Researcher: The target is Gene product 88 domain-containing protein, with this sequence: MFTLASAKSQAGGISSRNSKMPGSSFALPPSKCATGGKLKDVAGSVCHKCYAVKSENMYPSVRKGWADNYLSATTLIANNPTQWAKAMSFQIDRHAIKNNENYHRWFDAGDLDSVEMLIAIVETCKQTPHIKHWLPTREASIVKAWRDAGGVEPDNLVIRLSSTMVGDKPRNAPNTSTVHKGADHVGHACPSTSDEHRLHRADKKANCGSCRACWDKTVGNVSYPLH

The starting minibinder is: MTAAEREFMRVFESHVEDFVQELEAMMNPDYDPDADDGGDDDPDAPPLTRAEVLRRAIIYILRIIERTDDPSLRALQYQYLARLIARFQ

Modeller: All structures and outcomes here are computed, so each verdict rests on a prediction rather than a measurement.

Researcher: Binder Arg63, on helix 2, forms a salt bridge with target Asp93 and lies against Ile97 and His130. Is predicted binding enhanced by R63E?

Modeller: No, diminished, so the starting design remains the reference. The variant has no reliable pose, but the likely problem is a negative charge facing the target's negative Asp93.

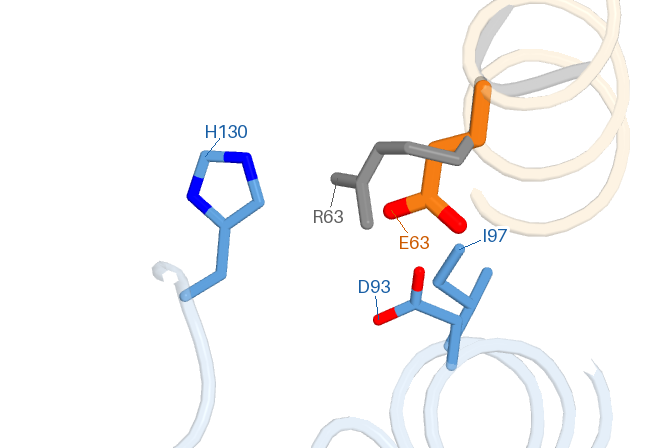
R63E with target Asp93, Ile97 and His130, showing the old side chain in gray, the new one in orange and the target's residues in blue. Throughout, dashed lines are the polar contacts of just the one model drawn; only those that persist from model to model count as bonds in the text.

Researcher: Binder Asp34 has no steady target contact, while Arg56 hydrogen-bonds to the backbone of target Lys98 and touches Asn100. Which is predicted to bind more tightly, D34Q/R56D or the reference?

Modeller: The reference, by far. The variant cannot be placed with confidence. Aspartate cannot donate arginine's hydrogen bond, a plausible cause, although this trial doesn't separate the two mutations.

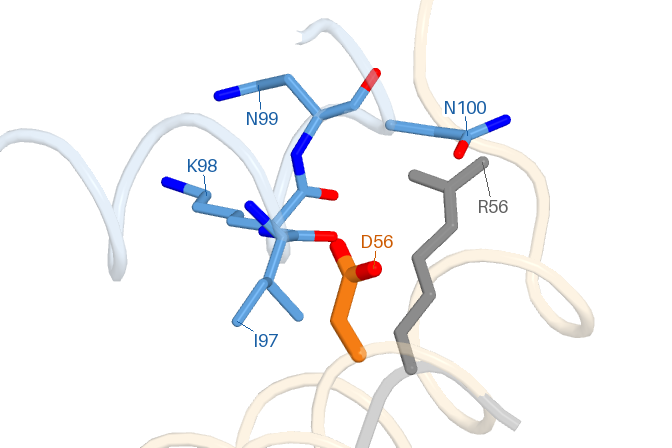
R56D with target Ile97, Lys98, Asn99 and Asn100.

Researcher: Binder Glu22, on helix 1, forms salt bridges with target Arg94 and Lys98. So if I introduce E22F, does predicted binding go down?

Modeller: Yes, it drops sharply, and no dependable pose emerges. Phenylalanine presumably deprives those positive target residues of their negative partner and puts a bulky nonpolar ring beside them.

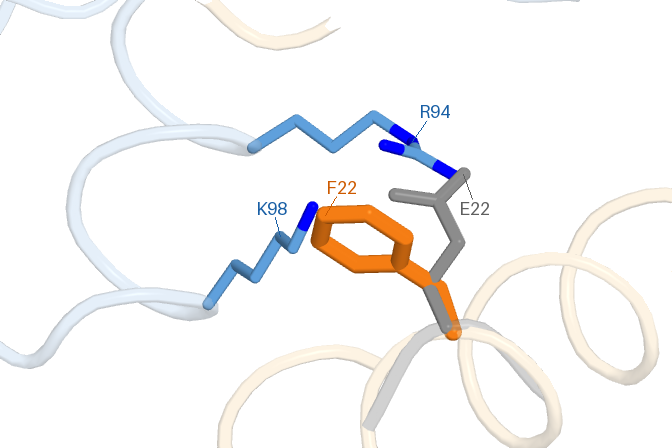
E22F with target Arg94 and Lys98.

Researcher: E22M/Y60I replaces that same glutamate along with binder Tyr60, which rests against target Arg94 and Ile97. Is modelled binding up, down or flat?

Modeller: Far down, with the pose unresolved. Methionine, like phenylalanine, cannot form salt bridges, which fits a need for negative charge at binder position 22. Losing the tyrosine ring may also contribute.

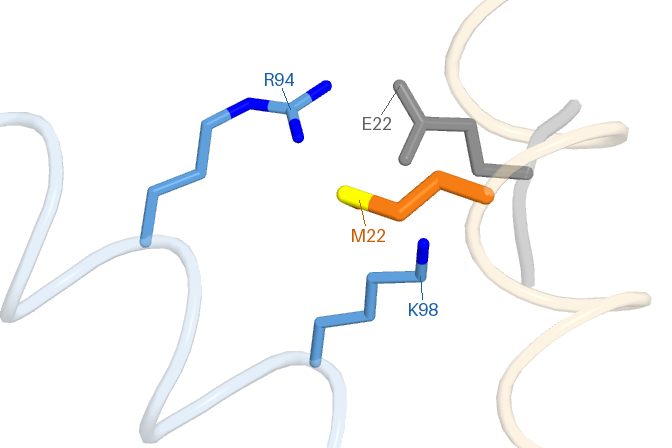
E22M with target Arg94 and Lys98.

Researcher: Asp41, in the binder's loop, only grazes target Asn18, Ser19 and Arg201. Is predicted binding enhanced by D41G?

Modeller: Yes, enhanced, and this becomes the reference. Gly41 makes a backbone-to-backbone hydrogen bond with target Ser19. Binder Glu22 now lies against target Lys98, the backbone of binder Pro33 hydrogen-bonds to that lysine, and binder Asp34 bonds to target Ser16, though binder Asp42 loses its contact with Ser19. Glycine's flexibility probably lets the loop settle more favorably.

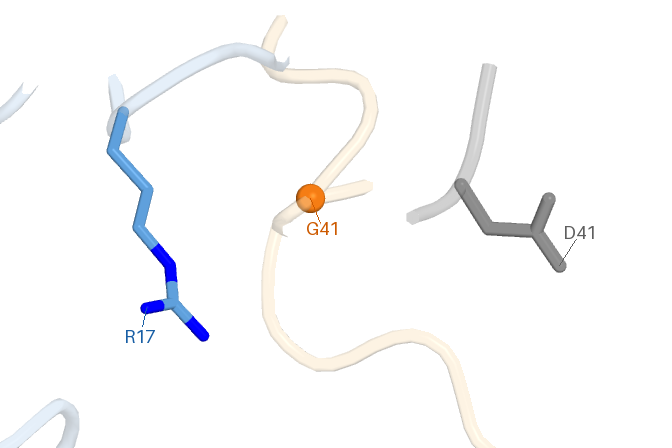
D41G with target Arg17.

Researcher: Binder His15 sits against target Met1 and Phe90, and binder Arg55 hydrogen-bonds to target Asn100. Compare H15I/R55H with the reference: which is expected to bind more tightly?

Modeller: Neither; they look equivalent, so the reference stays. Ile15 touches target Met1 and Thr3, and binder Phe8 also reaches Met1. His55 has no steady contact, and the contacts just gained by binder Glu22, Pro33 and Asp34 disappear. Gains and losses may cancel.

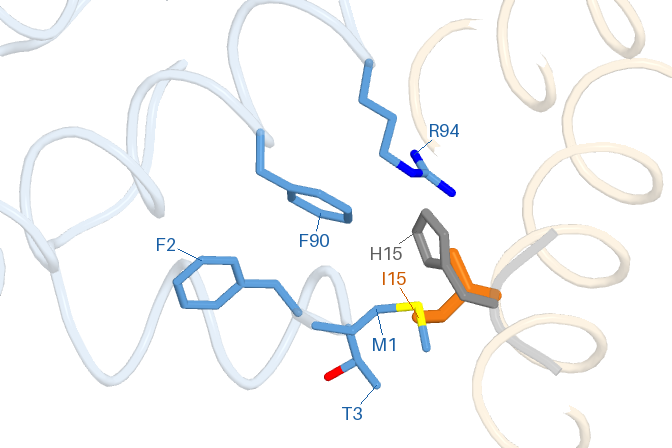
H15I with target Met1, Thr3, Phe90 and Arg94.

Researcher: Binder Phe19 nestles against target Arg94, Ile97 and Lys98, and binder Arg63 still pairs with target Asp93. If I introduce F19Q/R63Y, does predicted binding go down?

Modeller: Yes, it drops steeply, leaving no trustworthy pose. The variant gives up both an aromatic surface on helix 1 and a positive charge on helix 2, and either loss could be responsible.

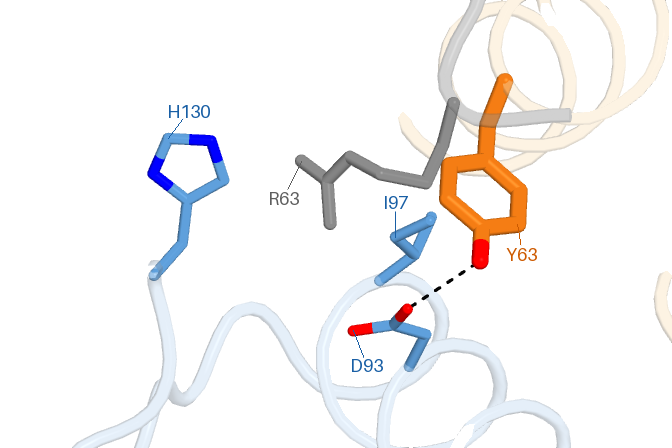
R63Y with target Asp93, Ile97 and His130.

Researcher: H15R/F19I changes that phenylalanine along with binder His15, the neighbor of target Met1 and Phe90. Up, down or flat for computed binding?

Modeller: Far down, and the binder's placement is uncertain. Isoleucine may not cover the surface the ring does, and Arg15 could be repelled by target Arg94. Their separate shares are unknown.

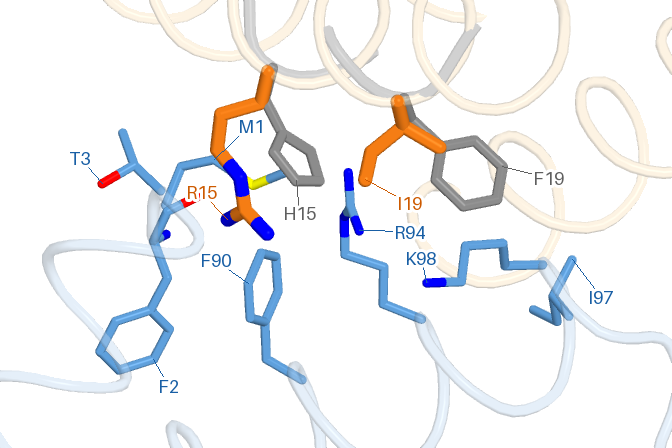
H15R/F19I with target Met1, Phe90, Arg94, Ile97 and Lys98.

Researcher: Binder Asp40 touches target Asn18 and hydrogen-bonds to Ser19 at both side chain and backbone. Binder Arg56 holds the backbone of target Lys98. Is predicted binding enhanced by D40N/R56Y?

Modeller: No, greatly diminished. With no reliable pose, I can only infer that tyrosine fails to reproduce arginine's backbone bond. The loop mutation could matter too.

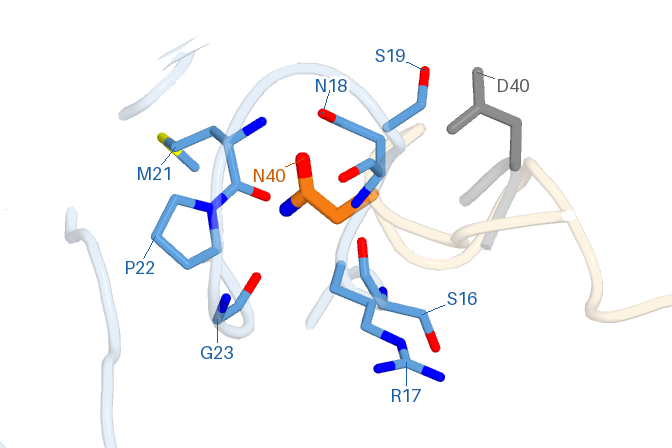
D40N with target Ser16, Arg17, Asn18 and Ser19.

Researcher: D40G removes that aspartate's side chain, which lies by target Asn18 and Ser19. Which binds more tightly in the prediction, this variant or the reference?

Modeller: The D40G variant, by a wide margin, so the reference now carries D40G/D41G. The pose shifts, and Gly40 only brushes target Ser16, Asn18 and Asn99. Binder Phe8 meets target Met1, and binder His15 meets target Arg94. Binder Asp34 trades target Ser16 for Asn18, while binder Pro33 loses its bond to target Lys98. Since Gly40 touches so little, the benefit probably comes from a more flexible, less negative loop allowing a better overall fit.

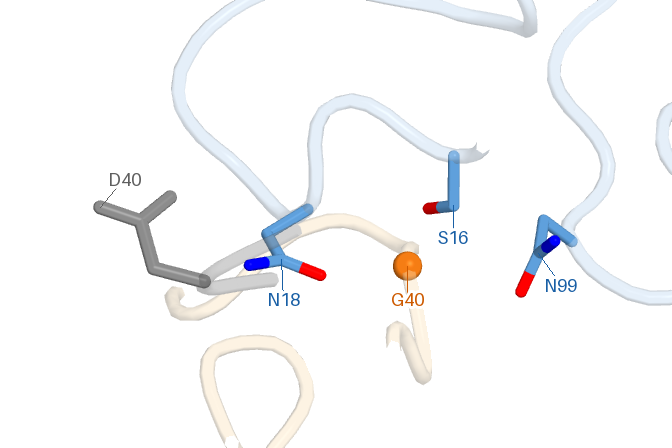
D40G with target Ser16, Asn18 and Asn99.

Researcher: Binder Asp34 now also hydrogen-bonds to target Ser19 and forms a salt bridge with Arg201, while binder Arg56 keeps its bond to target Lys98. If I introduce D34N/R56K, does modelled binding go down?

Modeller: Yes, it drops a long way. Asn34 has no steady contact, and Lys56 moves to target Ile97, touching it and bonding to its backbone. New contacts from binder Val11, His15 and Tyr31 don't compensate. Both mutations look conservative, but aspartate's charge, arginine's reach or both appear to matter.

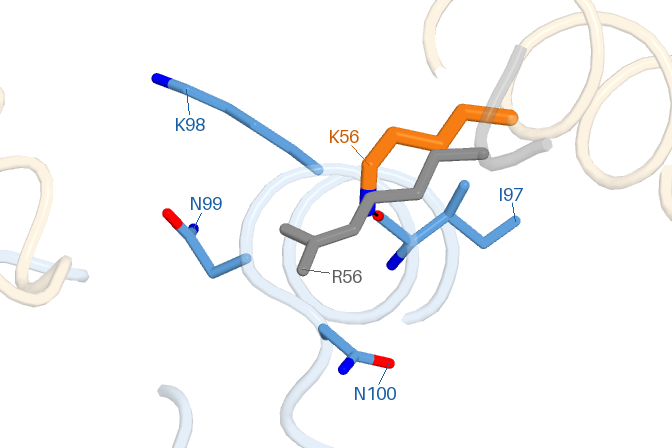
R56K with target Ile97, Lys98, Asn99 and Asn100.

Researcher: Binder Phe8, on helix 1, leans on target Met1. Up, down or flat: predicted binding after F8A?

Modeller: Flat, and the reference keeps Phe8. Ala8 makes no steady contact, and binder Arg67 stops touching target Ser89. The ring seems dispensable, perhaps because binder Phe12 and Ile64 also cover target Met1.

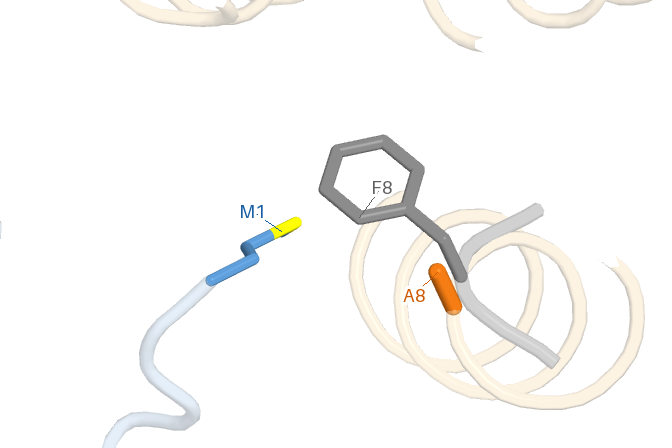
F8A with target Met1.

Researcher: Binder Met26, on helix 1, contacts target Lys98, and Pro43 in the binder's loop contacts target Ser19. Is computed binding enhanced by M26L/P43T?

Modeller: No, strongly diminished. Leu26 still meets Lys98, but Thr43 has no lasting contact, and binder Asp34 loses its bonds to target Ser19 and Arg201. Proline's rigidity may hold the loop in position, though an effect of leucine cannot be excluded.

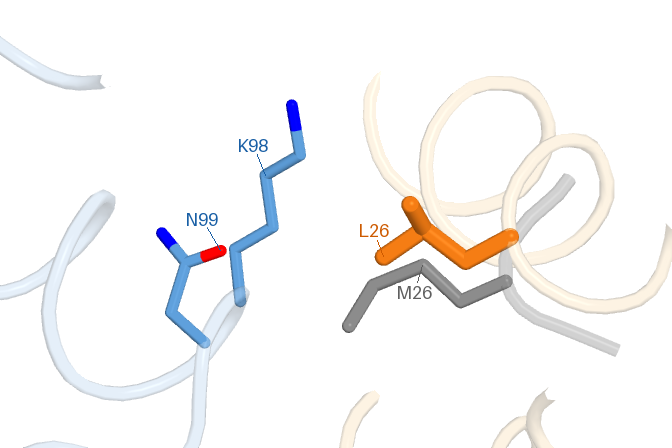
M26L with target Lys98 and Asn99.

Researcher: Binder Gly41 now only skims target Asn18, Ser19, Asn99 and Glu101. Compare G41R with the reference: which is predicted to bind more tightly?

Modeller: The reference does. Arg41 makes only glancing contact, with no salt bridge to target Glu101. Binder Asp36 gains a salt bridge with target Lys98, and the backbone of binder Gly38 bonds to target Asn99, while binder Arg67 leaves target Ser89. These contacts don't readily explain the decline, but glycine outranking both aspartate and arginine suggests that backbone freedom matters here.

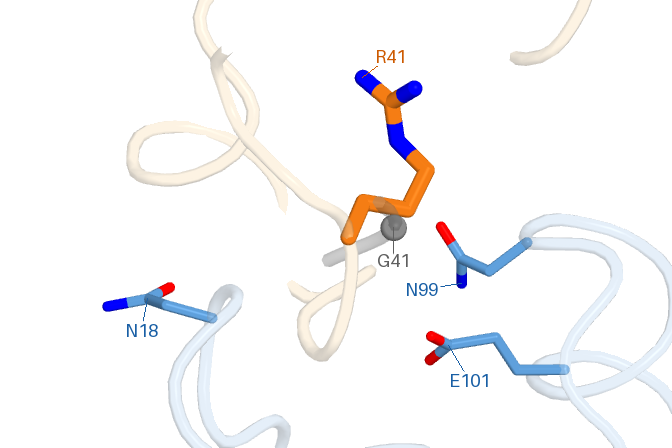
G41R with target Asn18, Asn99 and Glu101.

Researcher: Binder Arg67, on helix 2, touches target Ser89, forms a salt bridge with Asp93 and hydrogen-bonds to the backbone of Gln127. So with R67H, does predicted binding go down?

Modeller: Yes, it drops heavily, and no convincing pose remains. Histidine is shorter and mostly neutral, so it probably cannot span those partners or balance the aspartate's charge.

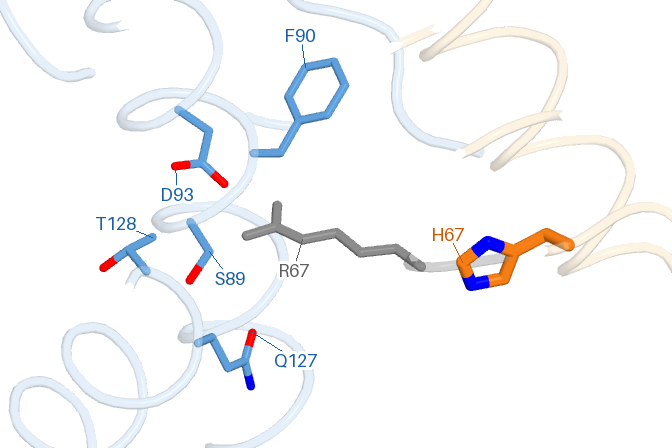
R67H with target Ser89, Asp93 and Gln127.

Researcher: F19R replaces the binder ring lying against target Arg94, Ile97 and Lys98. Is expected binding up, down or flat?

Modeller: Far down. The binder adopts a different pose, with Arg19 touching only Lys98 and bringing like charges together. A ring can rest on the hydrocarbon stems of arginine and lysine, whereas another positive side chain is probably repelled by their tips.

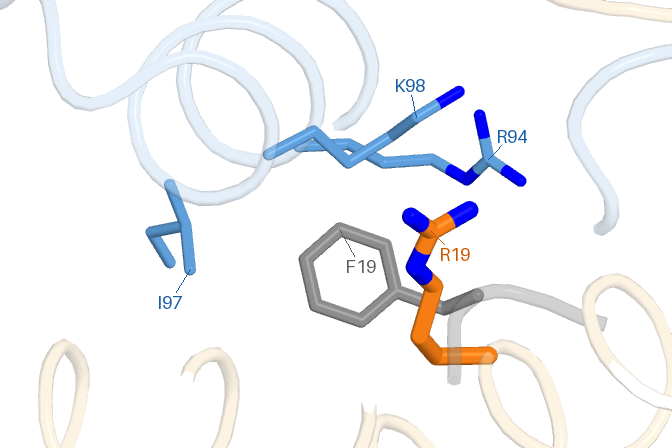
F19R with target Arg94, Ile97 and Lys98.

Researcher: Binder His15 contacts target Met1, Phe90 and Arg94, while Tyr78 on the binder's helix 3 has no steady target contact. Is predicted binding enhanced by H15D/Y78R?

Modeller: Yes, enhanced, and both mutations join the reference. Asp15 forms a salt bridge with target Arg94 and touches Thr3. Binder Tyr60 gains a hydrogen bond to that arginine, and binder Val11 reaches target Met1, though binder Asp34 leaves target Asn18. Arg78 has no steady contact either, so the new salt bridge is the likelier explanation, but no trial isolates it.

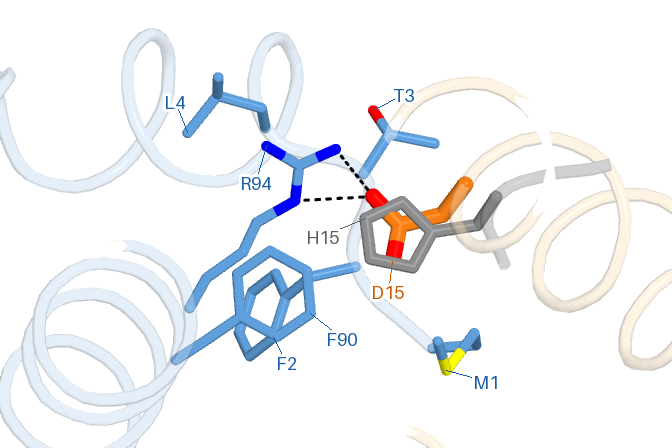
H15D with target Met1, Thr3, Phe90 and Arg94.

Researcher: Binder Phe19 still spans target Arg94, Ile97 and Lys98. Between F19V and the reference, which is modelled to bind more tightly?

Modeller: The reference, by a large margin. Val19 reaches only Arg94. Binder Tyr60 loses its hydrogen bond to that residue, and binder Asp15 swaps target Thr3 for Phe90. Added contacts from binder Arg56 and Arg63 don't make up the difference. Valine is nonpolar too, so size and shape seem to count as well.

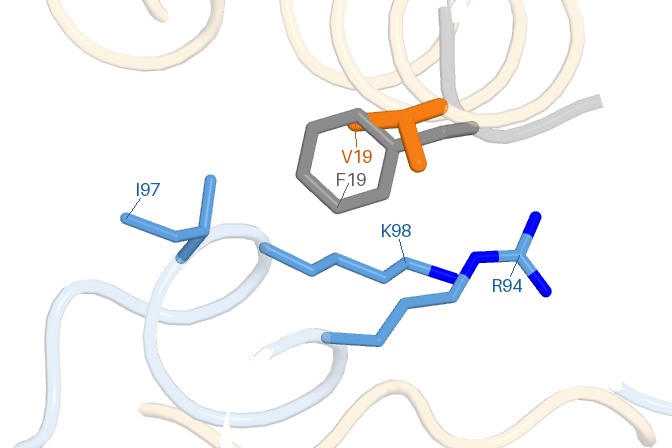
F19V with target Arg94, Ile97 and Lys98.

Researcher: Which design ranks best overall?

Modeller: The one carrying H15D/D40G/D41G/Y78R, which has a confidently modelled interface and is predicted to bind far better than the start. Its sequence is: MTAAEREFMRVFESDVEDFVQELEAMMNPDYDPDADDGGGGDPDAPPLTRAEVLRRAIIYILRIIERTDDPSLRALQRQYLARLIARFQ

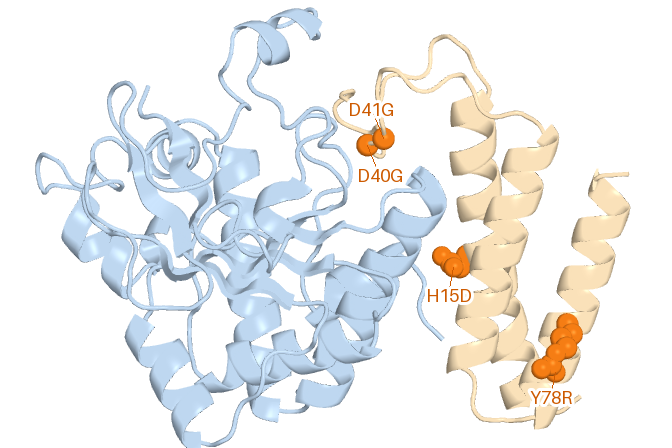
The whole final complex, with the target in pale blue, the binder in pale orange and the side chains that differ from the start as orange spheres.

Researcher: What does this target want from a binder?

Modeller: The predictions favor nonpolar packing surrounded by complementary charges along the target helix bearing Asp93, Arg94, Ile97 and Lys98. At the center is the large aromatic ring of binder Phe19, supported by Leu23, Met26, Ile59 and Tyr60. On binder helix 1, acidic side chains suit the target's positive ones: Glu22 pairs with both Arg94 and Lys98, and Asp15 with Arg94. On binder helix 2, arginines are favored at positions 63 and 67 to meet target Asp93, and probably at 56 to reach the backbone of target Lys98, although that position never changes alone.

In the binder's loop, the predictions favor glycine at 40 and 41. They also support keeping Asp34 and Pro43 near target Ser19, though only through paired mutations. Nonpolar binder residues gather around target Met1, where Phe8 appears optional.

The changes to avoid, by these predictions, are shrinking or charging binder Phe19, removing the charges at 22, 63 and 67, and putting charged side chains back at 40 or 41.